Side-chain swaps in a nanobody against 7-methyl-GTP pyrophosphatase

The target is 7-methyl-GTP pyrophosphatase from Gammaproteobacteria: MTTDTPRIILASSSVYRKELLSRIISNFDAISPDVDETPFPDEEPIEHVARLAESKALAVAINQPKAIVIGSDQICVLDGQILGKPGSKDKAIEQLTACSGKSVYFYTSLCIIDSSQQPLEPSEITVVTTKVQFRELYVSEIERYIEREQPLDCAGSFKCEGLGIALFEAIESKDPTALIGLPLISVAKSLRRLGITII

The starting nanobody, numbered sequentially along its chain: QVQLVESGGGLVQAGGTLKLSCAASGSSSDIKVNAWYRQAPGKQRELVASIQPHGDPDYADSVKGRFTISKDNAENTLYLRMNSLKPEDTAVYYCKAVDSDDDEYRIYWGQGTQVTVSS

Predicted starting complex, target first:
Amino acid sequence: MTTDTPRIILASSSVYRKELLSRIISNFDAISPDVDETPFPDEEPIEHVARLAESKALAVAINQPKAIVIGSDQICVLDGQILGKPGSKDKAIEQLTACSGKSVYFYTSLCIIDSSQQPLEPSEITVVTTKVQFRELYVSEIERYIEREQPLDCAGSFKCEGLGIALFEAIESKDPTALIGLPLISVAKSLRRLGITII
Amino acid sequence: QVQLVESGGGLVQAGGTLKLSCAASGSSSDIKVNAWYRQAPGKQRELVASIQPHGDPDYADSVKGRFTISKDNAENTLYLRMNSLKPEDTAVYYCKAVDSDDDEYRIYWGQGTQVTVSS
């Protein structure tokens, strides 16, 4: 038994983020934050995703003393515009048509708060960039993809961890876990800085 | 790694002057220290002044004409000259820096320097 391990809390209800964190931390709580995710007027996408990671971590940290709270957010961006969930088949066709032959950027943010310290506001927020290069797509391919994967609740109308890999030319990232939903290289680095031994 | 160190805060009478500095150090050559924020008790952190590469400095309405932001690019040090201070300016003042490359965008905050303006 090593020295006391601080309580670690994931400020998320995401199944993907829970699975990712479990790869490196054997015991943690997951608490869903309740924050307004609406972008501010004229807010840049990178600033937006960074602010949300902080807001989510803070919303949990203020009620959870003596804990390490992990907040994260992710957005999908095409041509400087955040892509939301399409909600319908016609909108999904429209989104994937817009992505054809272009690069789509995923920004995945990380904020870690040690709630035993003051002030609670973090000193660092990290945003990891993943570039997804789409190949040229025929409309018939887009329609068949949507029929098979049913990605109507996915931002950008595709799932990178599913059949969506067949739509890409390349994926560029220094941290492939960021694309899934939580940048584990950055999490591990931040936890080490806080004195938490992972290995 | 990157450290932002604010200094120059303190207790001052209303109408007084302070000059804050924020020095950046660390391993990254792309650090851009470009903004001052403040946080009064019980309030959210708010922008006070920012400096743009090719534009005029931007100021919150509440400080326009009283505060001046400037930067020494050679020393990577950001300044905030605060004149005609009011009790409403009482807050912890933070500097903000951005470090970015193709793969990452990082936001850094200093630990803050307390400014207290007595009436």

None of these binders was made or tested; every structure and binding effect is a computed prediction.

The first variant swaps D to G at position 103 in the nanobody's CDR3, where D103 rests against the target's K174 and shares a backbone hydrogen bond with its T129. The predicted effect is negative, and no reliable pose emerges. Losing an acid near K174, or loosening the loop with glycine, may be responsible.

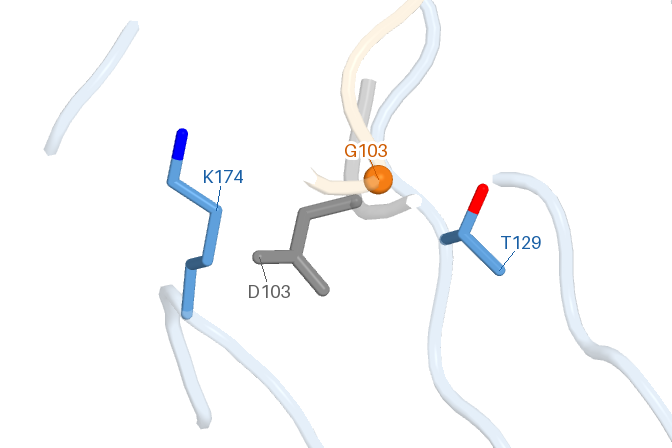
D to G at position 103 near T129 and K174, with the old side chain gray, the new one orange and target residues blue. These views use one predicted model apiece and draw its polar contacts as dashes; the text goes by what most predictions agree on, which may be fewer bonds.

The next variant combines D to Y at position 103 with I to H at position 107. In the template, still the starting design, these CDR3 residues pair their backbones with the target's T129 and I125. The variant is a poorer predicted binder. Its placement is uncertain, so contacts cannot explain why.

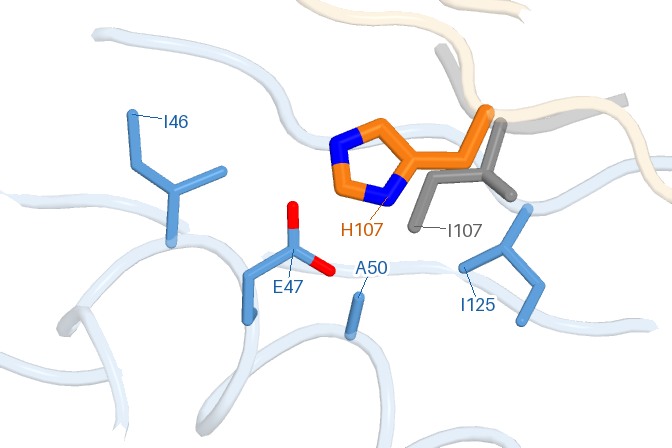
I to H at position 107, near the target's I46, E47, A50 and I125.

Now CDR3 receives K to R at position 96, R to N at position 106 and I to D at position 107. K96 and R106 form salt bridges with the target's E47 and E124 respectively, beside I107's backbone link to I125. By the model, this variant is far less likely to bind and has no dependable pose. Plausibly, the new acid sits badly near the target's nonpolar side chains.

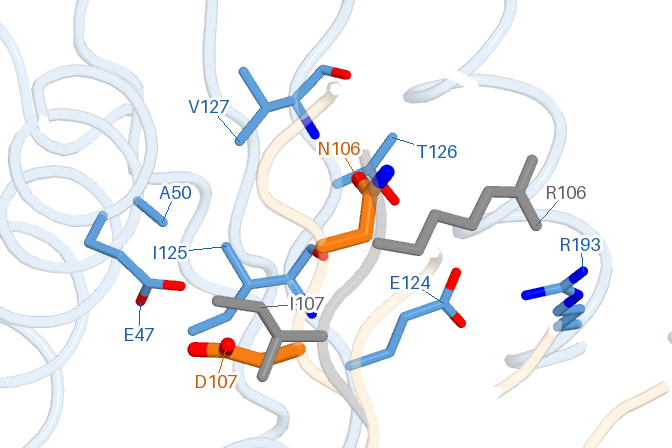
R to N at position 106 and I to D at position 107, overlaid on the template's pose near the target's E124, I125 and T126.

Consider R to Q at position 106 with I to Y at position 107. Besides bridging to E124, R106 touches the target's T126 and lies near its like-charged K189 and R193; I107 bonds to I125. These swaps are predicted to weaken binding greatly. Without a trustworthy pose, the cause stays open.

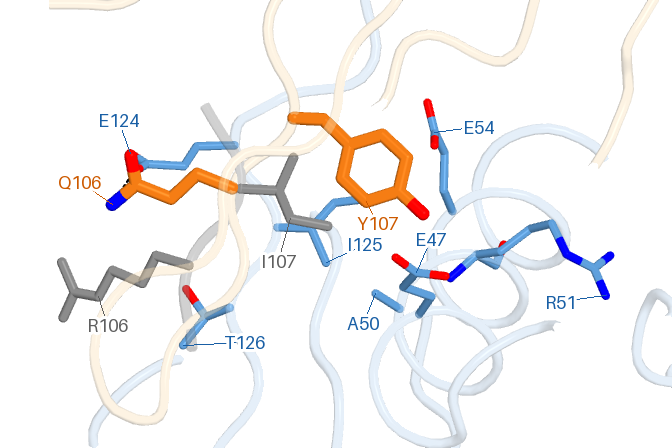
R to Q at position 106 and I to Y at position 107, near the target's A50, E124 and I125.

Another variant has K to G at position 96 and Y to H at position 105. Both old residues engage the target's E47, and Y105 also lies against I46 and V127, pairing backbones with the latter. The predicted effect is strongly negative. No clear pose results, perhaps because a salt bridge and some nonpolar surface are surrendered together.

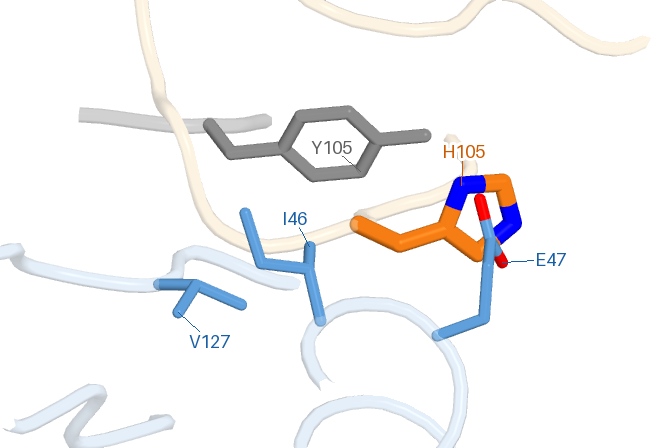
Y to H at position 105, overlaid on the template's pose beside the target's I46, E47 and V127.

Next come D to K at position 58 in CDR2, D to G at position 103 and I to F at position 107. D58 has no lasting target contact, while D103 and I107 hold the backbones of the target's T129 and I125. The result is a better predicted binder and becomes the template. F107 keeps its backbone bond and nestles against the target's I46, A50, I125 and V127, K58 bridges to D42, and G103 still holds T129. The binder's D102 gains a salt bridge to K174, while K96 and E104 lose theirs and W109 loses its backbone bond to the target's S123. Since glycine alone was unfavorable, the gain probably owes more to F107 or K58.

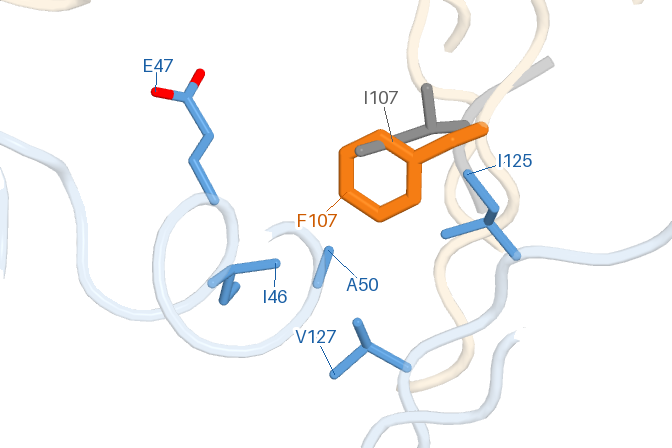
I to F at position 107, among the target's I46, E47, A50, I125 and V127.

This template receives H to D at position 54, P to I at position 57 and R to Y at position 106. The two CDR2 residues make no stable target contact; R106 pairs with the target's E124 near R193. The model rates the variant less likely to bind. Y106 leans on T126 without the salt bridge, though the CDR2 swaps, still out of contact, could also matter through loop shape.

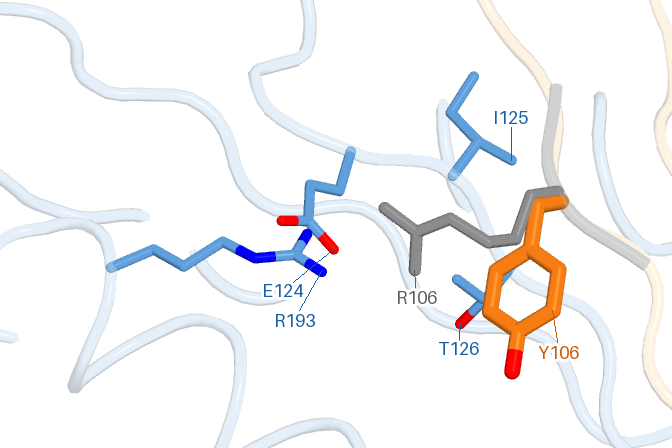
R to Y at position 106, near the target's E124, T126 and R193.

In CDR1, the swap N to R at position 34 replaces a residue that only grazes the target's E47. Predicted binding is essentially unchanged, and the template stays. R34 finds no steady partner, so a nearby opposite charge does not guarantee a salt bridge.

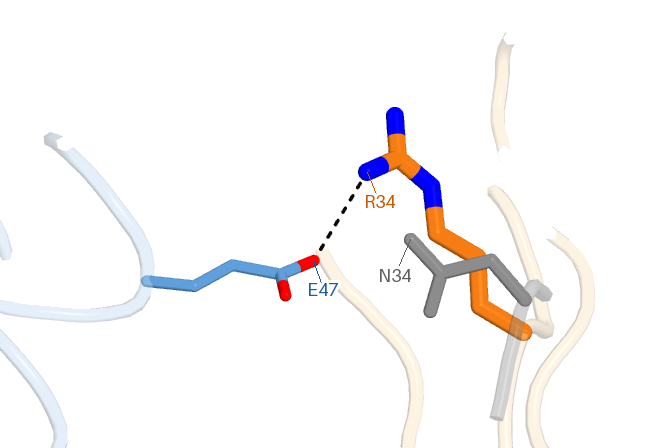
N to R at position 34, with the target's E47.

The following variant carries D to G at position 102, R to H at position 106 and F to W at position 107. D102 and R106 bridge to the target's K174 and E124, and F107 covers the patch around A50. The predicted effect is negative. W107 touches the same residues as phenylalanine, H106 hydrogen-bonds to T126, and G102 keeps only a backbone bond to K174. The lost salt bridges may be the cost.

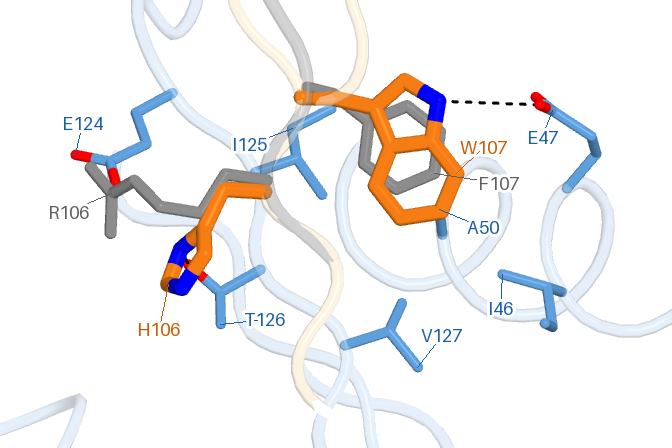
R to H at position 106 and F to W at position 107, near the target's A50, I125 and T126.

Take D to I at position 56 with Y to W at position 105. D56 has no regular partner, whereas Y105 sits on the target's I46 and V127. This pair is predicted to weaken binding. I56 remains out of contact, and W105 keeps tyrosine's contacts while also reaching the target's Y107, so the contacts do not explain the loss.

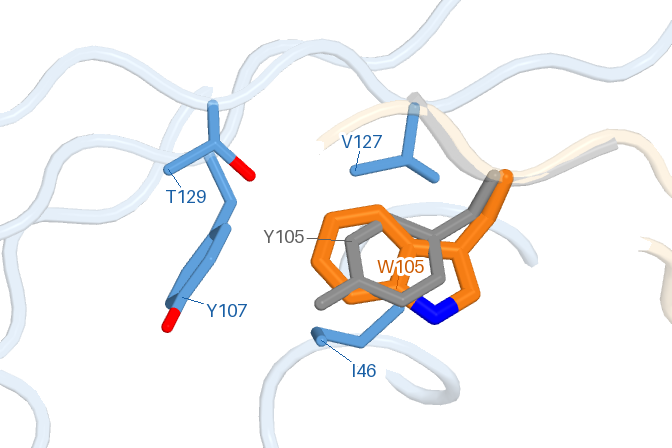
Y to W at position 105, near the target's I46, Y107 and V127.

A further variant joins P to G at position 53, K to R at position 58 and E to K at position 104. P53 lacks a steady contact, K58 pairs with the target's D42, and E104 brushes its T126, V127 and S186. This is a much poorer predicted binder, with no convincing pose. Repulsion between the binder's K104 and the target's K174 is one possibility; a floppier CDR2 is another.

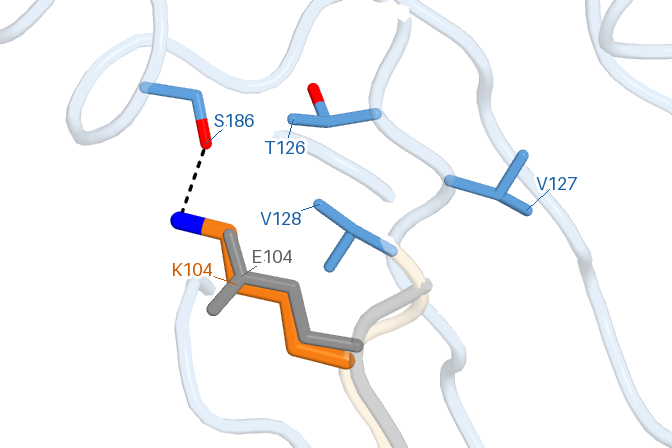
E to K at position 104, near the target's T126, V127 and S186.

The swap F to D at position 107 replaces the ring lying on the target's I46, A50, I125 and V127. Binding becomes far less likely by the model, which cannot place the variant reliably. This lone swap suggests that the patch needs nonpolar cover: aspartate is short, and burying its charge is costly.

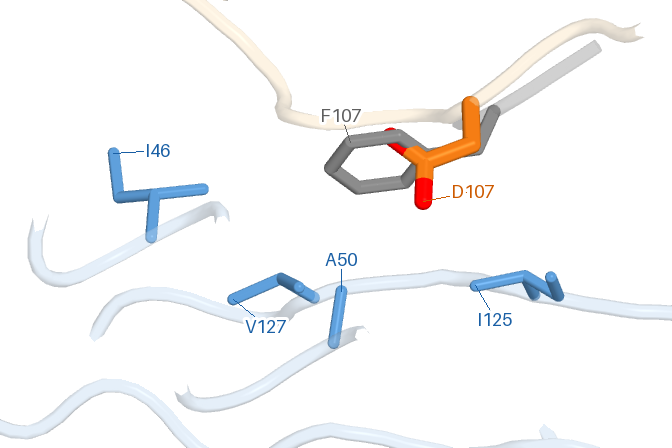
F to D at position 107, overlaid on the template's pose among the target's I46, A50, I125 and V127.

Now take V to K at position 33 in CDR1 and E to I at position 104. V33 has no persistent contact, and E104 only skims the target's T126, V127 and S186. The predicted effect is positive, and both swaps enter the template. K33 forms a salt bridge with the target's E47 and I104 lies against K174, although K58 stops packing against D42. Either charge pairing or nonpolar contact with lysine's long stem could supply the gain.

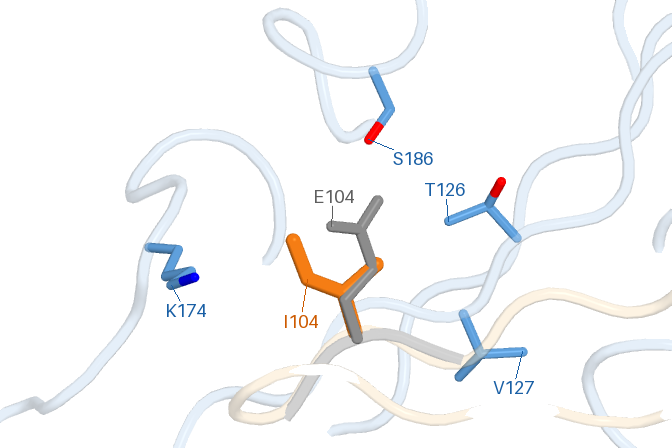
E to I at position 104, near the target's T126, V127 and K174.

Then come D to W at position 102 and G to T at position 103, replacing residues that engage the target's K174 and T129. The variant is less likely to bind, by the model. T103 preserves the backbone bonding, but W102 loses hold of K174, a plausible cause. Elsewhere, R106 regains its bridge to the target's E124 and K33 stops packing against E47.

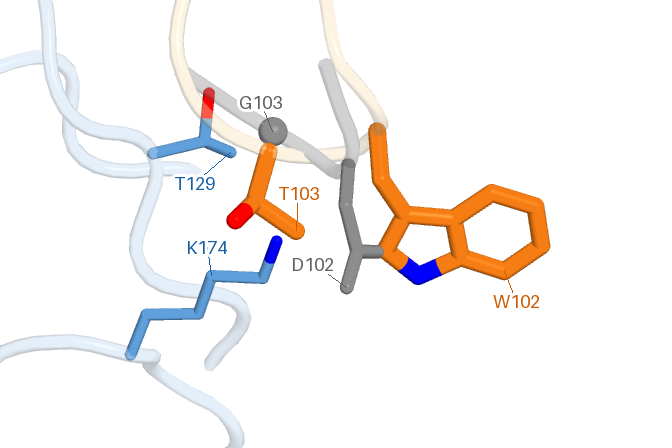
D to W at position 102 and G to T at position 103, near the target's T129 and K174.

The swap K to Y at position 32 changes a CDR1 residue with no settled target contact. It is predicted to strengthen binding and is carried forward. Y32 hydrogen-bonds to the target's E44 and lies against E44 and I46, while K33 gains a salt bridge to E44. Tyrosine probably suits this mixed surface by offering both a hydroxyl and a nonpolar ring.

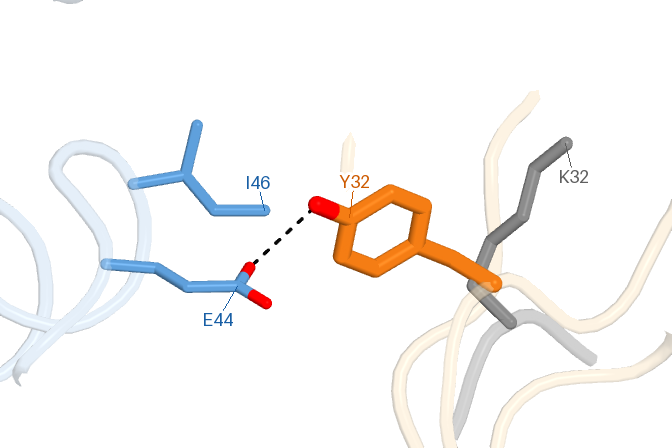
K to Y at position 32, beside the target's E44 and I46.

Another combination is K to H at position 33, V to L at position 98 and R to S at position 106. K33 bridges to the target's E44 and E47, V98 grazes I46, and R106 now sits near the like-charged K189. The predicted effect is strongly negative. H33 and L98 make no lasting contact, S106 only brushes the target's I125 and T126, and Y32 loses its contacts. Mostly uncharged histidine probably cannot anchor CDR1 as lysine does.

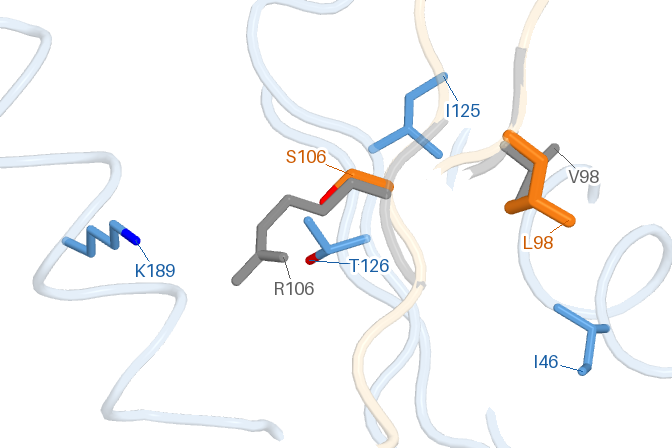
V to L at position 98 and R to S at position 106, near the target's I46, I125, T126 and K189.

Consider G to D at position 103 with F to H at position 107. G103 bonds to the target's T129, and F107 covers I46, E47, A50, I125 and V127. A much poorer predicted binder results. The backbone bonds survive, but H107 no longer reaches I46 or V127, and Y32 again disengages. The smaller, more polar ring likely covers the patch poorly, though D103 may contribute.

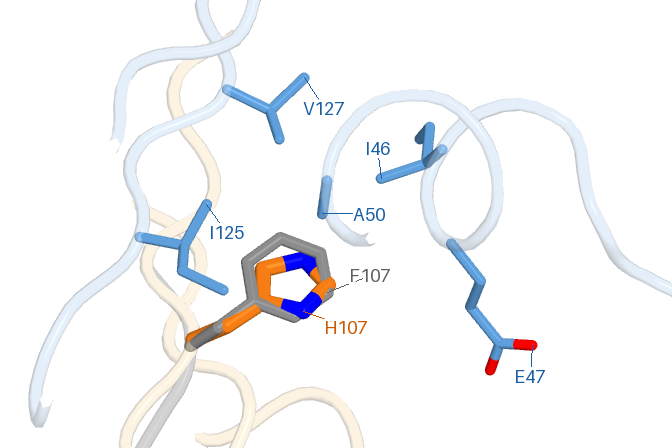
F to H at position 107, among the target's I46, E47, A50, I125 and V127.

The next variant pairs V to I at position 98 with R to A at position 106. V98 scarcely meets the target's I46, and R106 lies near its K189. These swaps are predicted to strengthen binding and are kept. I98 rests against the target's E47, while A106 just grazes I125. Added packing or reduced repulsion may help, but other replacements of R106 all appeared in poorer variants, and none was tried alone.

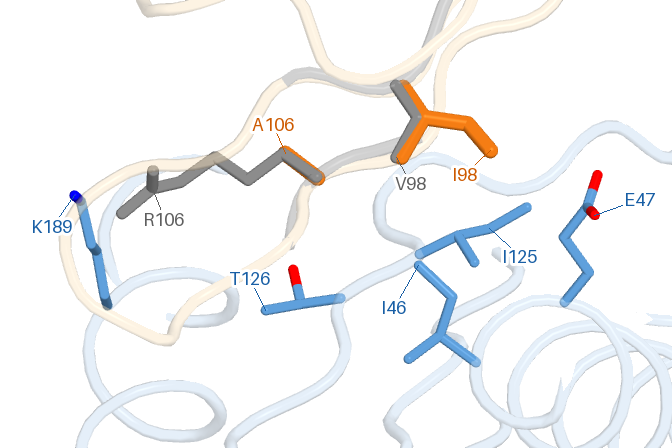
V to I at position 98 and R to A at position 106, near the target's I46, E47, I125 and K189.

This last variant is the best overall, a far better predicted binder than the start, with a confidently modelled interface: QVQLVESGGGLVQAGGTLKLSCAASGSSSDIYKNAWYRQAPGKQRELVASIQPHGDPKYADSVKGRFTISKDNAENTLYLRMNSLKPEDTAVYYCKAIDSDDGIYAFYWGQGTQVTVSS

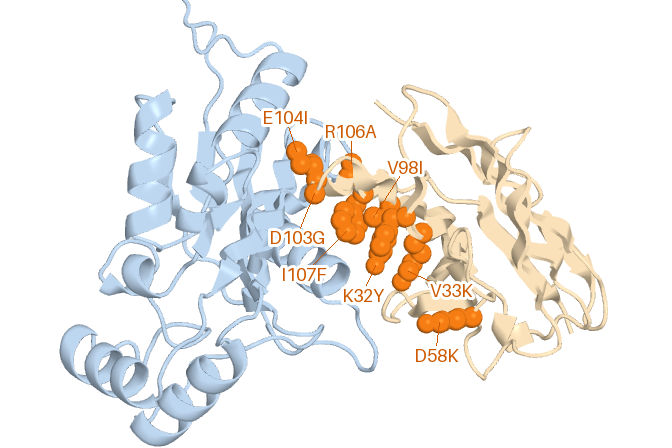
The whole final complex, with the target pale blue, the binder pale orange and side chains changed from the start as orange spheres.

The predictions favor a CDR3 that pairs its backbone with the target's strand, joining binder positions 103, 105 and 107 to T129, V127 and I125. They favor phenylalanine at 107 and tyrosine at 105 over the nonpolar surface around the target's I46 and V127. The target's acidic E44 and E47 suit tyrosine at 32 and lysines at 33 and 96, with isoleucine at 98 alongside, while its K174 suits aspartate at 102 and isoleucine at 104. Small residues serve at 103 and 106, though neither helps in isolation on this evidence.

The clearest thing to avoid is an acid at binder position 107. Histidine at 33, 105 or 107, tryptophan at 102, 105 or 107, and lysine at 104 also accompany weaker predicted binding, but only in combined swaps, so those warnings are less certain.